A helical surface that mixes charged and greasy side chains poses a double problem: a binder must cover the hydrocarbon while giving the polar groups partners to replace the water it displaces. The target here, an HPt domain-containing protein from Enterocloster, has such a surface, with arginines and lysines lying near leucine, methionine and valine. Every structure and binding outcome below is a computed prediction, not a measurement.

Target sequence: MSKVKKEKSTMVTNWMTALKEAGADSDGALRRLSGNISLYQKILRMFPQDETYKQIEPALQANDWAALLAAAHTLKGVAGNLGLIPLSNARSDTVALLRAEQYVEAVASCAKIRDADTGFIEIIRLLEEA

Starting binder: RLREFREFLEELGMSPEEYRREHLGWRREFREELRELRREPRPGDRRAYELFKRLFELMEENRRDFFRRFDELERR

Computed backbone of the complex, before any changes:
Amino acid sequence: MSKVKKEKSTMVTNWMTALKEAGADSDGALRRLSGNISLYQKILRMFPQDETYKQIEPALQANDWAALLAAAHTLKGVAGNLGLIPLSNARSDTVALLRAEQYVEAVASCAKIRDADTGFIEIIRLLEEA
Amino acid sequence: RLREFREFLEELGMSPEEYRREHLGWRREFREELRELRREPRPGDRRAYELFKRLFELMEENRRDFFRRFDELERR
């Protein structure tokens, strides 16, 4: 067993443990990826590159519910497939509340999106430090 | 390699048929999300659609590679 393989195993433990502590279902994501940890890492590194999540604050400030719905819905499926459950749930809840015209509740739900985005993005940056 | 296929399914407690069926469901759900993003494009939605589409392609390639290698191993 080479030193490189042992270091990769330690790194997998650190970032995957951090994801799970933040509420991720990484085991479910790996099940969908047939246990391919390298692919999971690759897809996770692609996730923060999308800037559409930044559209939530302008939409809130403008009370633009259609724009807020689009921003909340964006990347919901990606987050779910990566096992980022708090993020996927918060986006789904916000979409459902907006469709039900429950705008006060939807605004409150957007804070959960921001918190989950920030938390997961910080963890994903640990993958880039290897 | 020894853990790639049979051990993976054994750890899940799934038959190959059950796993194939779950994959068809996951793929269908993923495709439905792609269709929703395509129908209602906004400036940010195009980038999200292309990311989502790229992820779907990567996941599909991985699925095909897994079942191809799994089927080869089963014949042995």

The binder has three helices and 76 residues. Each mutant is built on, and compared with, the best design so far, called the incumbent. Mutations always refer to the binder.

## Mutant 1: helix 3 and the preceding loop

With Arg42→Glu, Leu51→Phe and Phe52→Tyr in place, the target is predicted to be engaged about as well as by the starting design. Phe51 extends leucine's contact with the target's Met46 to Phe47 and Val78. Tyr52 still covers target Gly77 and Val78, and its hydroxyl allows a hydrogen bond to Asn81, while Glu42 settles against target Ala70. These extra contacts bring no net benefit, and the starting design remains the incumbent.

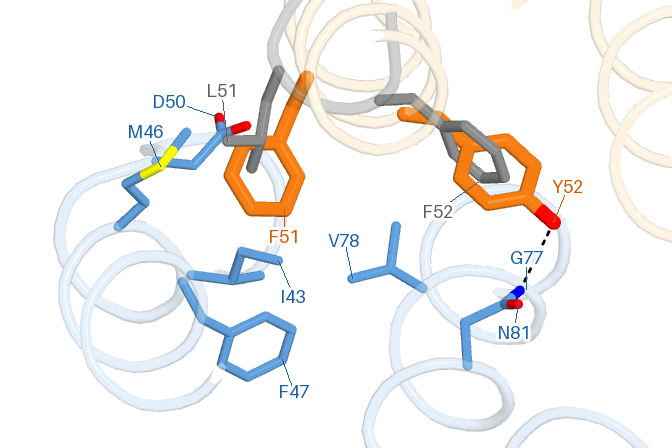
Leu51→Phe and Phe52→Tyr near target Met46, Phe47, Val78 and Asn81, with old side chains gray, new ones orange and target residues blue. Each close-up shows one of several predicted models, with close polar atoms joined by dashes; the text follows the consensus of the predictions, so the two can differ.

## Mutant 2: positions 8 and 42

The computed outcome of Phe8→Trp and Arg42→Val is no real change in binding. The larger ring at position 8 retains the target's Ser34 and Gly35 and also reaches Arg31. Val42 rests on target Ala66, which arginine only grazes. Neither mutation is kept.

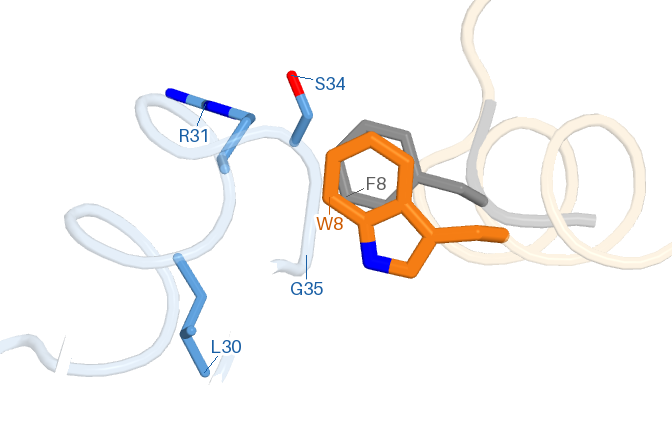
Phe8→Trp beside target Arg31, Ser34 and Gly35.

## Mutant 3: helix 2 and position 62

The mutant carrying Glu22→Asp, Trp26→Val, Phe30→Thr and Asn62→His is expected to bind far more weakly than the incumbent. No reliable complex emerges, so only the old contacts can be read. Trp26 lies on the target's Arg31 and Arg32, and Phe30 on Asn81. The amide of Asn62 hydrogen-bonds to target Asn36 and the Leu33 backbone, a geometry histidine may fail to match.

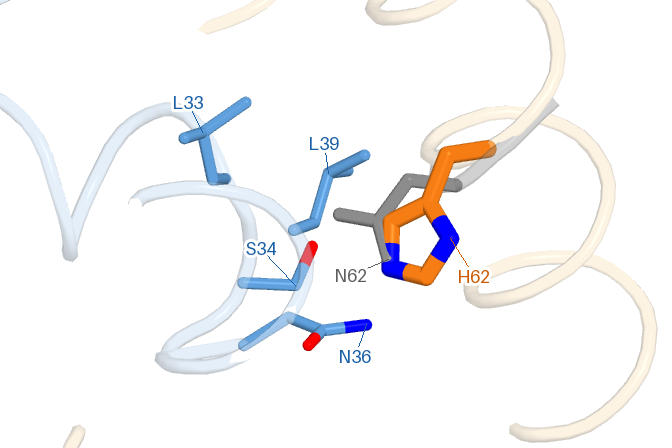
Asn62→His with target Leu33, Asn36 and Leu39.

## Mutant 4: along helix 2

With Tyr19→Phe, His23→Phe, Phe30→Leu and Glu36→Leu, predicted binding comes out far weaker, and the binder cannot be placed with confidence. Phe19 lacks the hydroxyl with which tyrosine bonds to the target's Arg31 backbone and Ser34. His23 and Glu36 make only marginal contact, but their replacements are hydrophobic too, perhaps leaving this face too greasy for its polar neighbours.

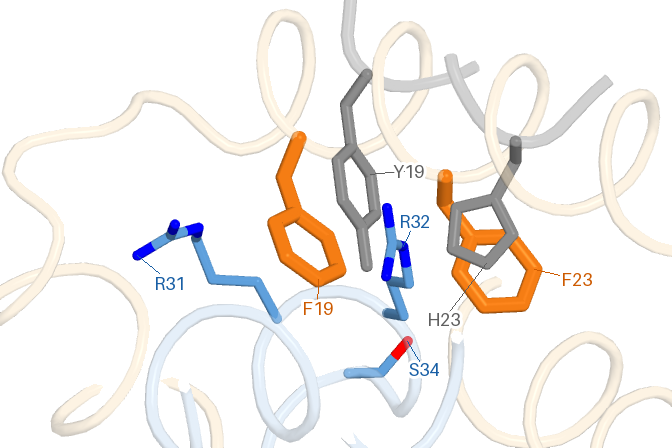
Tyr19→Phe and His23→Phe near target Arg31, Arg32 and Ser34.

## Mutant 5: position 30 and helix 3

Versus the incumbent, the mutant with Phe30→His, Arg54→Leu, Leu58→Phe and Phe66→Trp is expected to bind far worse. It has no trustworthy modelled pose. Removing Arg54 ends a like-charge approach to the target's Lys42, which ought to help. The larger rings may, however, crowd the places where Leu58 meets target Leu39 and Met46 and where Phe66 meets Ser34.

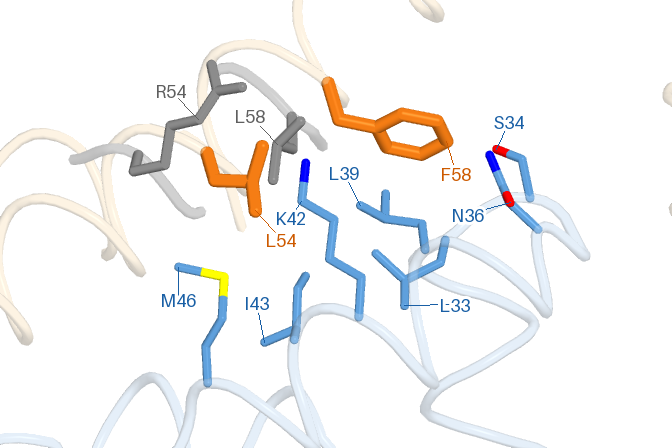
Leu58→Phe and Arg54→Leu with target Leu39, Lys42 and Met46.

## Mutant 6: helices 2 and 3

With His23→Gln, Trp26→Thr, Phe30→Met and Leu55→Ile in place, the target is predicted to be engaged better. Gln23 turns a glancing contact into a hydrogen bond with the target's Arg32 backbone. Ile55 adds target Met46 to leucine's partners, Ile43 and Val78, suggesting that its branching suits this greasy patch. Met30 still packs against target Asn81, while Thr26 gives up most of tryptophan's contact with the arginines. The credit cannot be divided, and all four mutations enter the new incumbent.

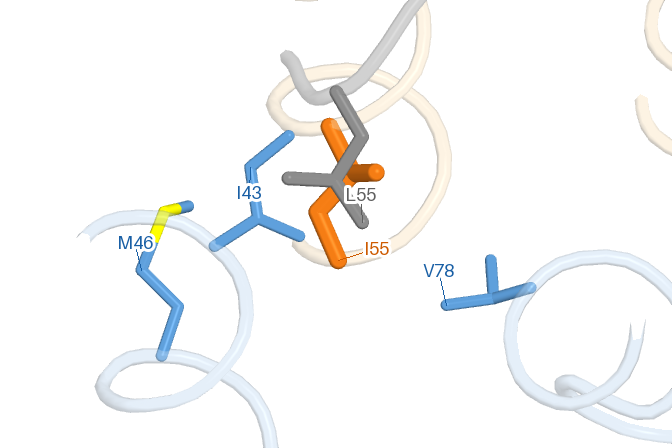
Leu55→Ile among target Ile43, Met46 and Val78.

## Mutant 7: positions 19 and 48

The predicted outcome of Tyr19→Asn and Ala48→Gly is a gain in binding. Asn19 keeps the hydrogen bond to the target's Arg31 backbone but loses those to Ser34. Meanwhile the binder's Phe5 comes to lie across target Arg31, Ser34 and Gly35, so the smaller residue may be making room for helix 1. Gly48, like alanine, only brushes target Thr74 and Leu75. Both mutations are carried forward.

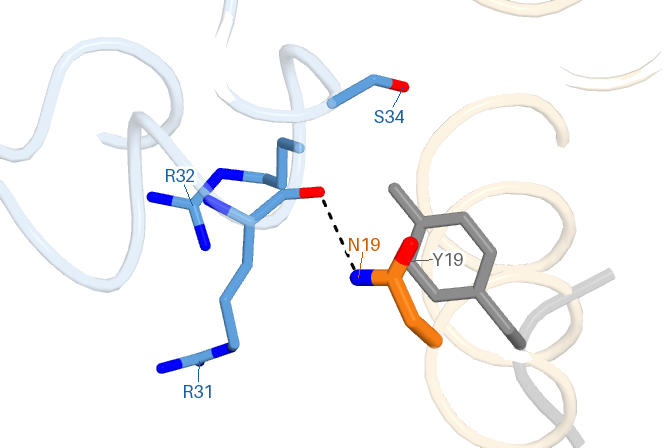
Tyr19→Asn beside target Arg31 and Ser34.

## Mutant 8: positions 19 and 22

The Asn19→Val, Glu22→Gln mutant is predicted to bind more weakly than the incumbent. Val19 touches the target's Arg31, but its side chain cannot hydrogen-bond to the backbone. Glu22, which in the incumbent forms a salt bridge with that arginine, becomes a neutral amide offering only a hydrogen bond. The binder's Phe5 also leaves Arg31, so a looser hold on this one residue is a plausible cause.

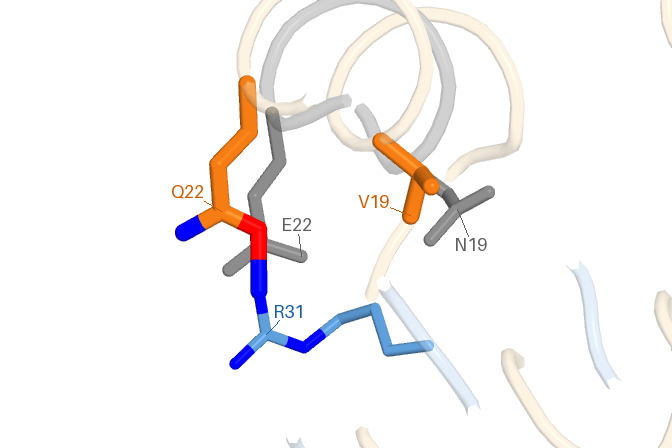
Glu22→Gln and Asn19→Val around target Arg31.

## Mutant 9: one change per helix

With Arg6→Ile, Glu33→Asp and Phe52→Tyr, modelled binding comes out about equal to the incumbent's. Position 6 has no lasting contact either way. The shorter Asp33 loses glutamate's hydrogen bond to the target's Gly77 backbone, and the binder's Glu40 loses its bond to His73. Tyr52 adds packing on target Leu75, which may compensate. The incumbent stands.

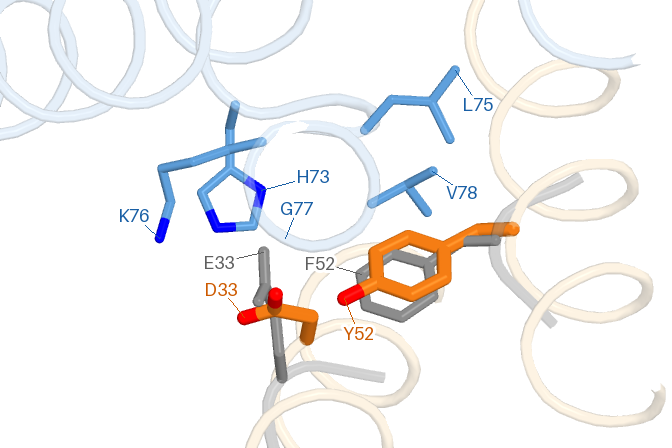
Phe52→Tyr and Glu33→Asp near target His73, Leu75, Gly77 and Val78.

## Mutant 10: positions 9, 22, 36 and 40

Versus the incumbent, the combination of Leu9→Gly, Glu22→Ala, Glu36→Ala and Glu40→Pro is predicted to bind far worse. Ala22 cannot pair with the target's Arg31, and Pro40 gives up the hydrogen bond to His73. The binder shifts, and its Phe5 loses contact with target Arg31, Ser34 and Gly35. Glycine, a poor helix former, may also loosen helix 1.

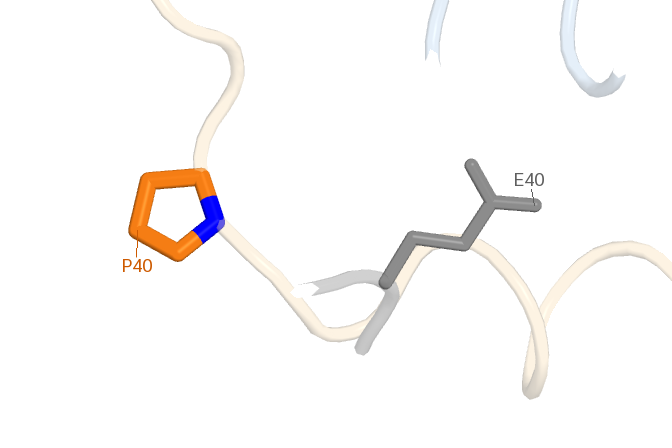
Glu40→Pro, with the old binder overlaid on the new pose and no target residue near enough to draw.

## Mutant 11: positions 42 and 51

With Arg42→Ile and Leu51→Gly in place, the target is predicted to be engaged less well. Ile42 packs against the target's Ala70 and Thr74 but forfeits the salt bridge that arginine makes with Asp64 in the incumbent. Gly51 has no side chain to cover target Met46 and Pro48. Earlier mutants tolerate replacing Arg42, though before that bridge appears, so either loss could matter.

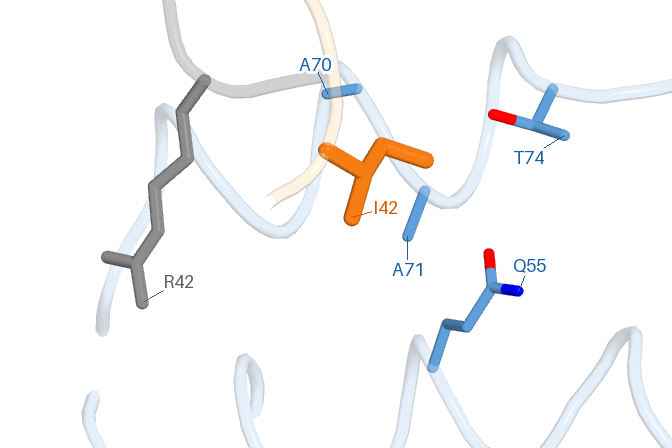
Arg42→Ile near target Ala70 and Thr74, with the old binder overlaid on the new pose.

## Mutant 12: helix 2 through to helix 3

The expected outcome of Asn19→Trp, Glu33→Asp, Gly44→Trp and Gly48→Leu is a large loss of binding. Trp19 keeps the backbone bond to the target's Arg31 and packs on Arg31 and Ser34, but the binder's Phe5 loses Arg31. Leu48 presses against target Pro48, Glu51, Gln55 and Thr74, a largely polar setting, while Trp44 finds little to touch. Asp33 is tolerated in mutant 9, so the added bulk is the likelier cause.

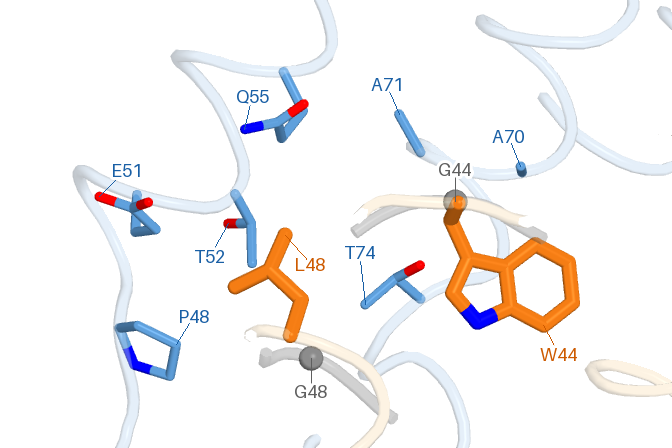
Gly48→Leu and Gly44→Trp with target Pro48, Glu51, Gln55 and Thr74.

## Mutant 13: position 40 and helix 3

The mutant with Glu40→Ala, Arg54→Glu, Leu58→Phe and Phe67→Gln is expected to bind far more weakly. Ala40 abandons the target's His73. Glu54 still touches target Met46 but forms no salt bridge with nearby Lys42, while Phe58 reaches both. Gln67 loses only a faint contact. Elsewhere the binder's Arg42 parts from target Asp64, and Phe52 from Gly77, hinting that the bigger ring at position 58 disturbs the overall fit.

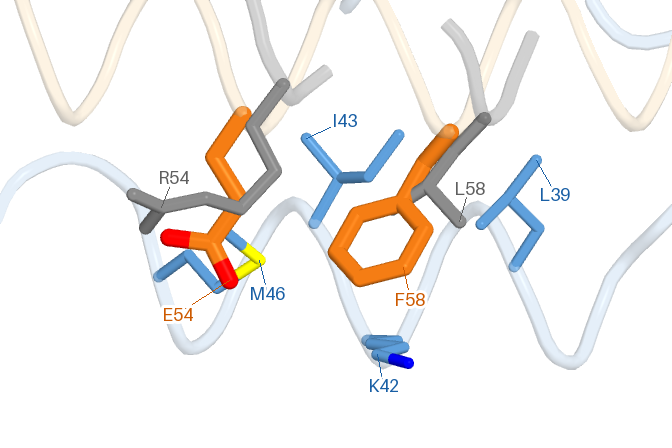
Leu58→Phe and Arg54→Glu beside target Lys42 and Met46.

## Mutant 14: positions 1, 18 and 52

With Arg1→Asn, Glu18→Gln and Phe52→Tyr, computed binding comes out stronger than the incumbent's. Positions 1 and 18 have no steady contact before or after, and Tyr52 covers the target's Gly77 and Val78 just as phenylalanine does. The binder's Glu33 gains a salt bridge with target Lys76, but the mutated residues' own contacts do not explain the improvement. Tyr52 also appears in two neutral mutants, so it cannot claim the credit. All three mutations are kept.

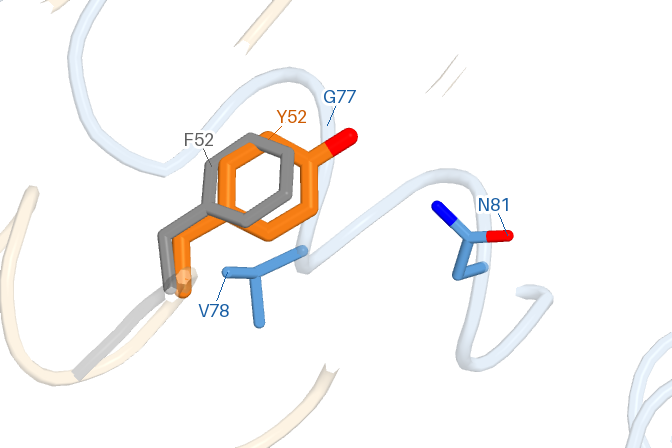
Phe52→Tyr with target Gly77, Val78 and Asn81.

## Mutant 15: positions 19, 42 and 48

Versus the incumbent, the mutant with Asn19→Tyr, Arg42→Asp and Gly48→Ala is predicted to bind worse. Tyr19 recovers its hydrogen bonds to the target's Ser34, but the binder's Phe5 loses Arg31, Ser34 and Gly35. This mirrors mutant 7 and supports the idea that the two rings compete. Ala48 packs on target Thr74 and Leu75. Asp42 cannot keep arginine's salt bridge to target Asp64, which is a second possible cost.

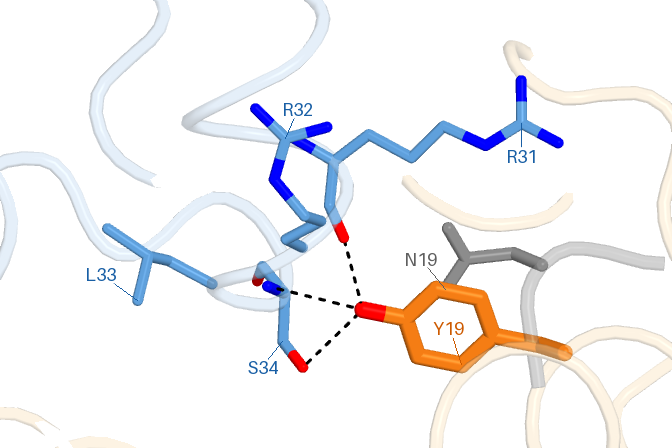
Asn19→Tyr near target Arg31 and Ser34.

## Mutant 16: positions 5, 36 and 62

With Phe5→His, Glu36→Ala and Asn62→Pro in place, the target is predicted to be engaged far less well. The more polar His5 retains the target's Ser34 but not Arg31 or Gly35. Pro62 still touches target Leu39, yet loses the hydrogen bonds to Leu33 and Asn36 and probably distorts helix 3. Position 36 of the binder only skims target His73 in either form.

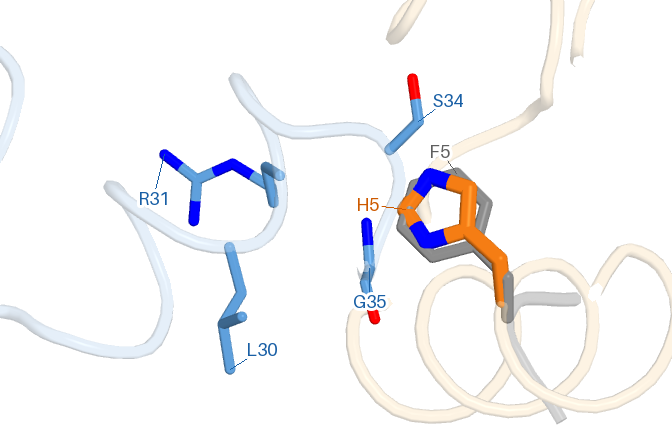
Phe5→His beside target Arg31, Ser34 and Gly35.

## Mutant 17: positions 9, 22 and 66

The modelled outcome of Leu9→Asp, Glu22→Asn and Phe66→Val is a large loss of binding. Val66 still reaches the target's Ser34, but the shorter, uncharged Asn22 loses Arg31 altogether. Asp9 puts a charge in place of a leucine that grazes the same arginine. Helix 1 seems to loosen, since its Phe5 leaves target Arg31 and Gly35, and its Phe8 leaves Asp27.

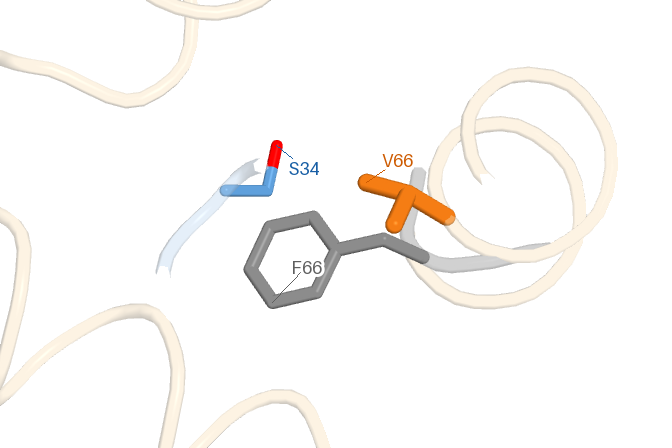
Phe66→Val with target Ser34.

## Mutant 18: positions 22, 37, 51 and 59

The mutant carrying Glu22→Lys, Leu37→Val, Leu51→Val and Met59→Leu is predicted to bind far more weakly. No dependable pose is found. Lys22 would bring a positive charge to the target's Arg31, replacing attraction with repulsion. The other three mutations shorten side chains that rest on target His73, Met46 and Leu33, respectively, and may leave gaps.

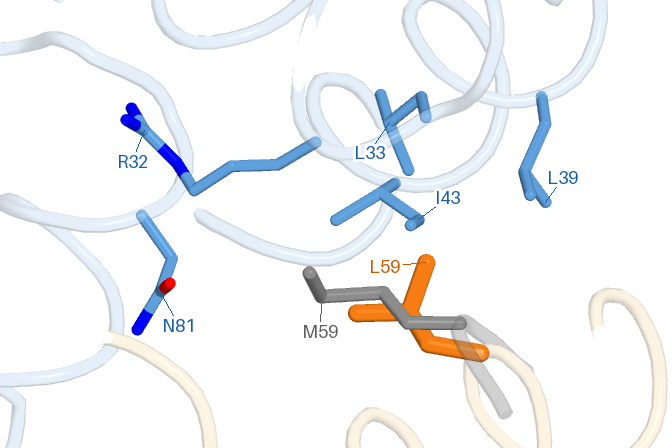
Met59→Leu near target Leu33, Leu39 and Ile43, with the mutant overlaid on the earlier design's pose.

## What the target asks of a binder

The best design overall is mutant 14, which also inherits the mutations of mutants 6 and 7. It has a confidently modelled interface and is predicted to bind far better than the starting design.

Final binder: NLREFREFLEELGMSPEQNRREQLGTRREMREELRELRREPRPGDRRGYELYKRIFELMEENRRDFFRRFDELERR

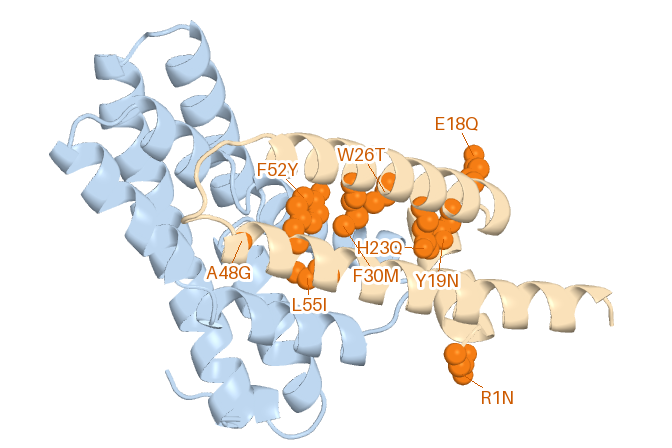
The final complex, with the target pale blue, the binder pale orange and side chains that differ from the start as orange spheres.

No mutation is tested alone, so the preferences that follow are inferences. The predictions favor surrounding the target's Arg31: an acid at binder position 22 for its charge, small amides at 19 and 23 for its backbone, and Phe5, Phe8, Leu12 and Met14 for packing. Every mutant that replaces Glu22 fares worse.

Along helix 3, they favor hydrophobic side chains of moderate size, with Leu51, Ile55, Leu58 and Met59 covering the target's Leu33, Ile43, Met46 and Val78. An aromatic ring at position 52 suits target Gly77 and Val78, and the amide of Asn62 suits target Asn36 and the Leu33 backbone. Toward the edge, the binder's Glu33, Glu40 and Arg42 pair with target Lys76, His73 and Asp64, although each of these pairings is absent from some mutant that holds its own.

The predictions disfavor added bulk at binder positions 19, 48 and 58, shrinking Leu51, and placing glycine or aspartate at 9 or proline at 62. Above all, they favor side chains that leave their neighbours' contacts intact over those that merely touch more of the target.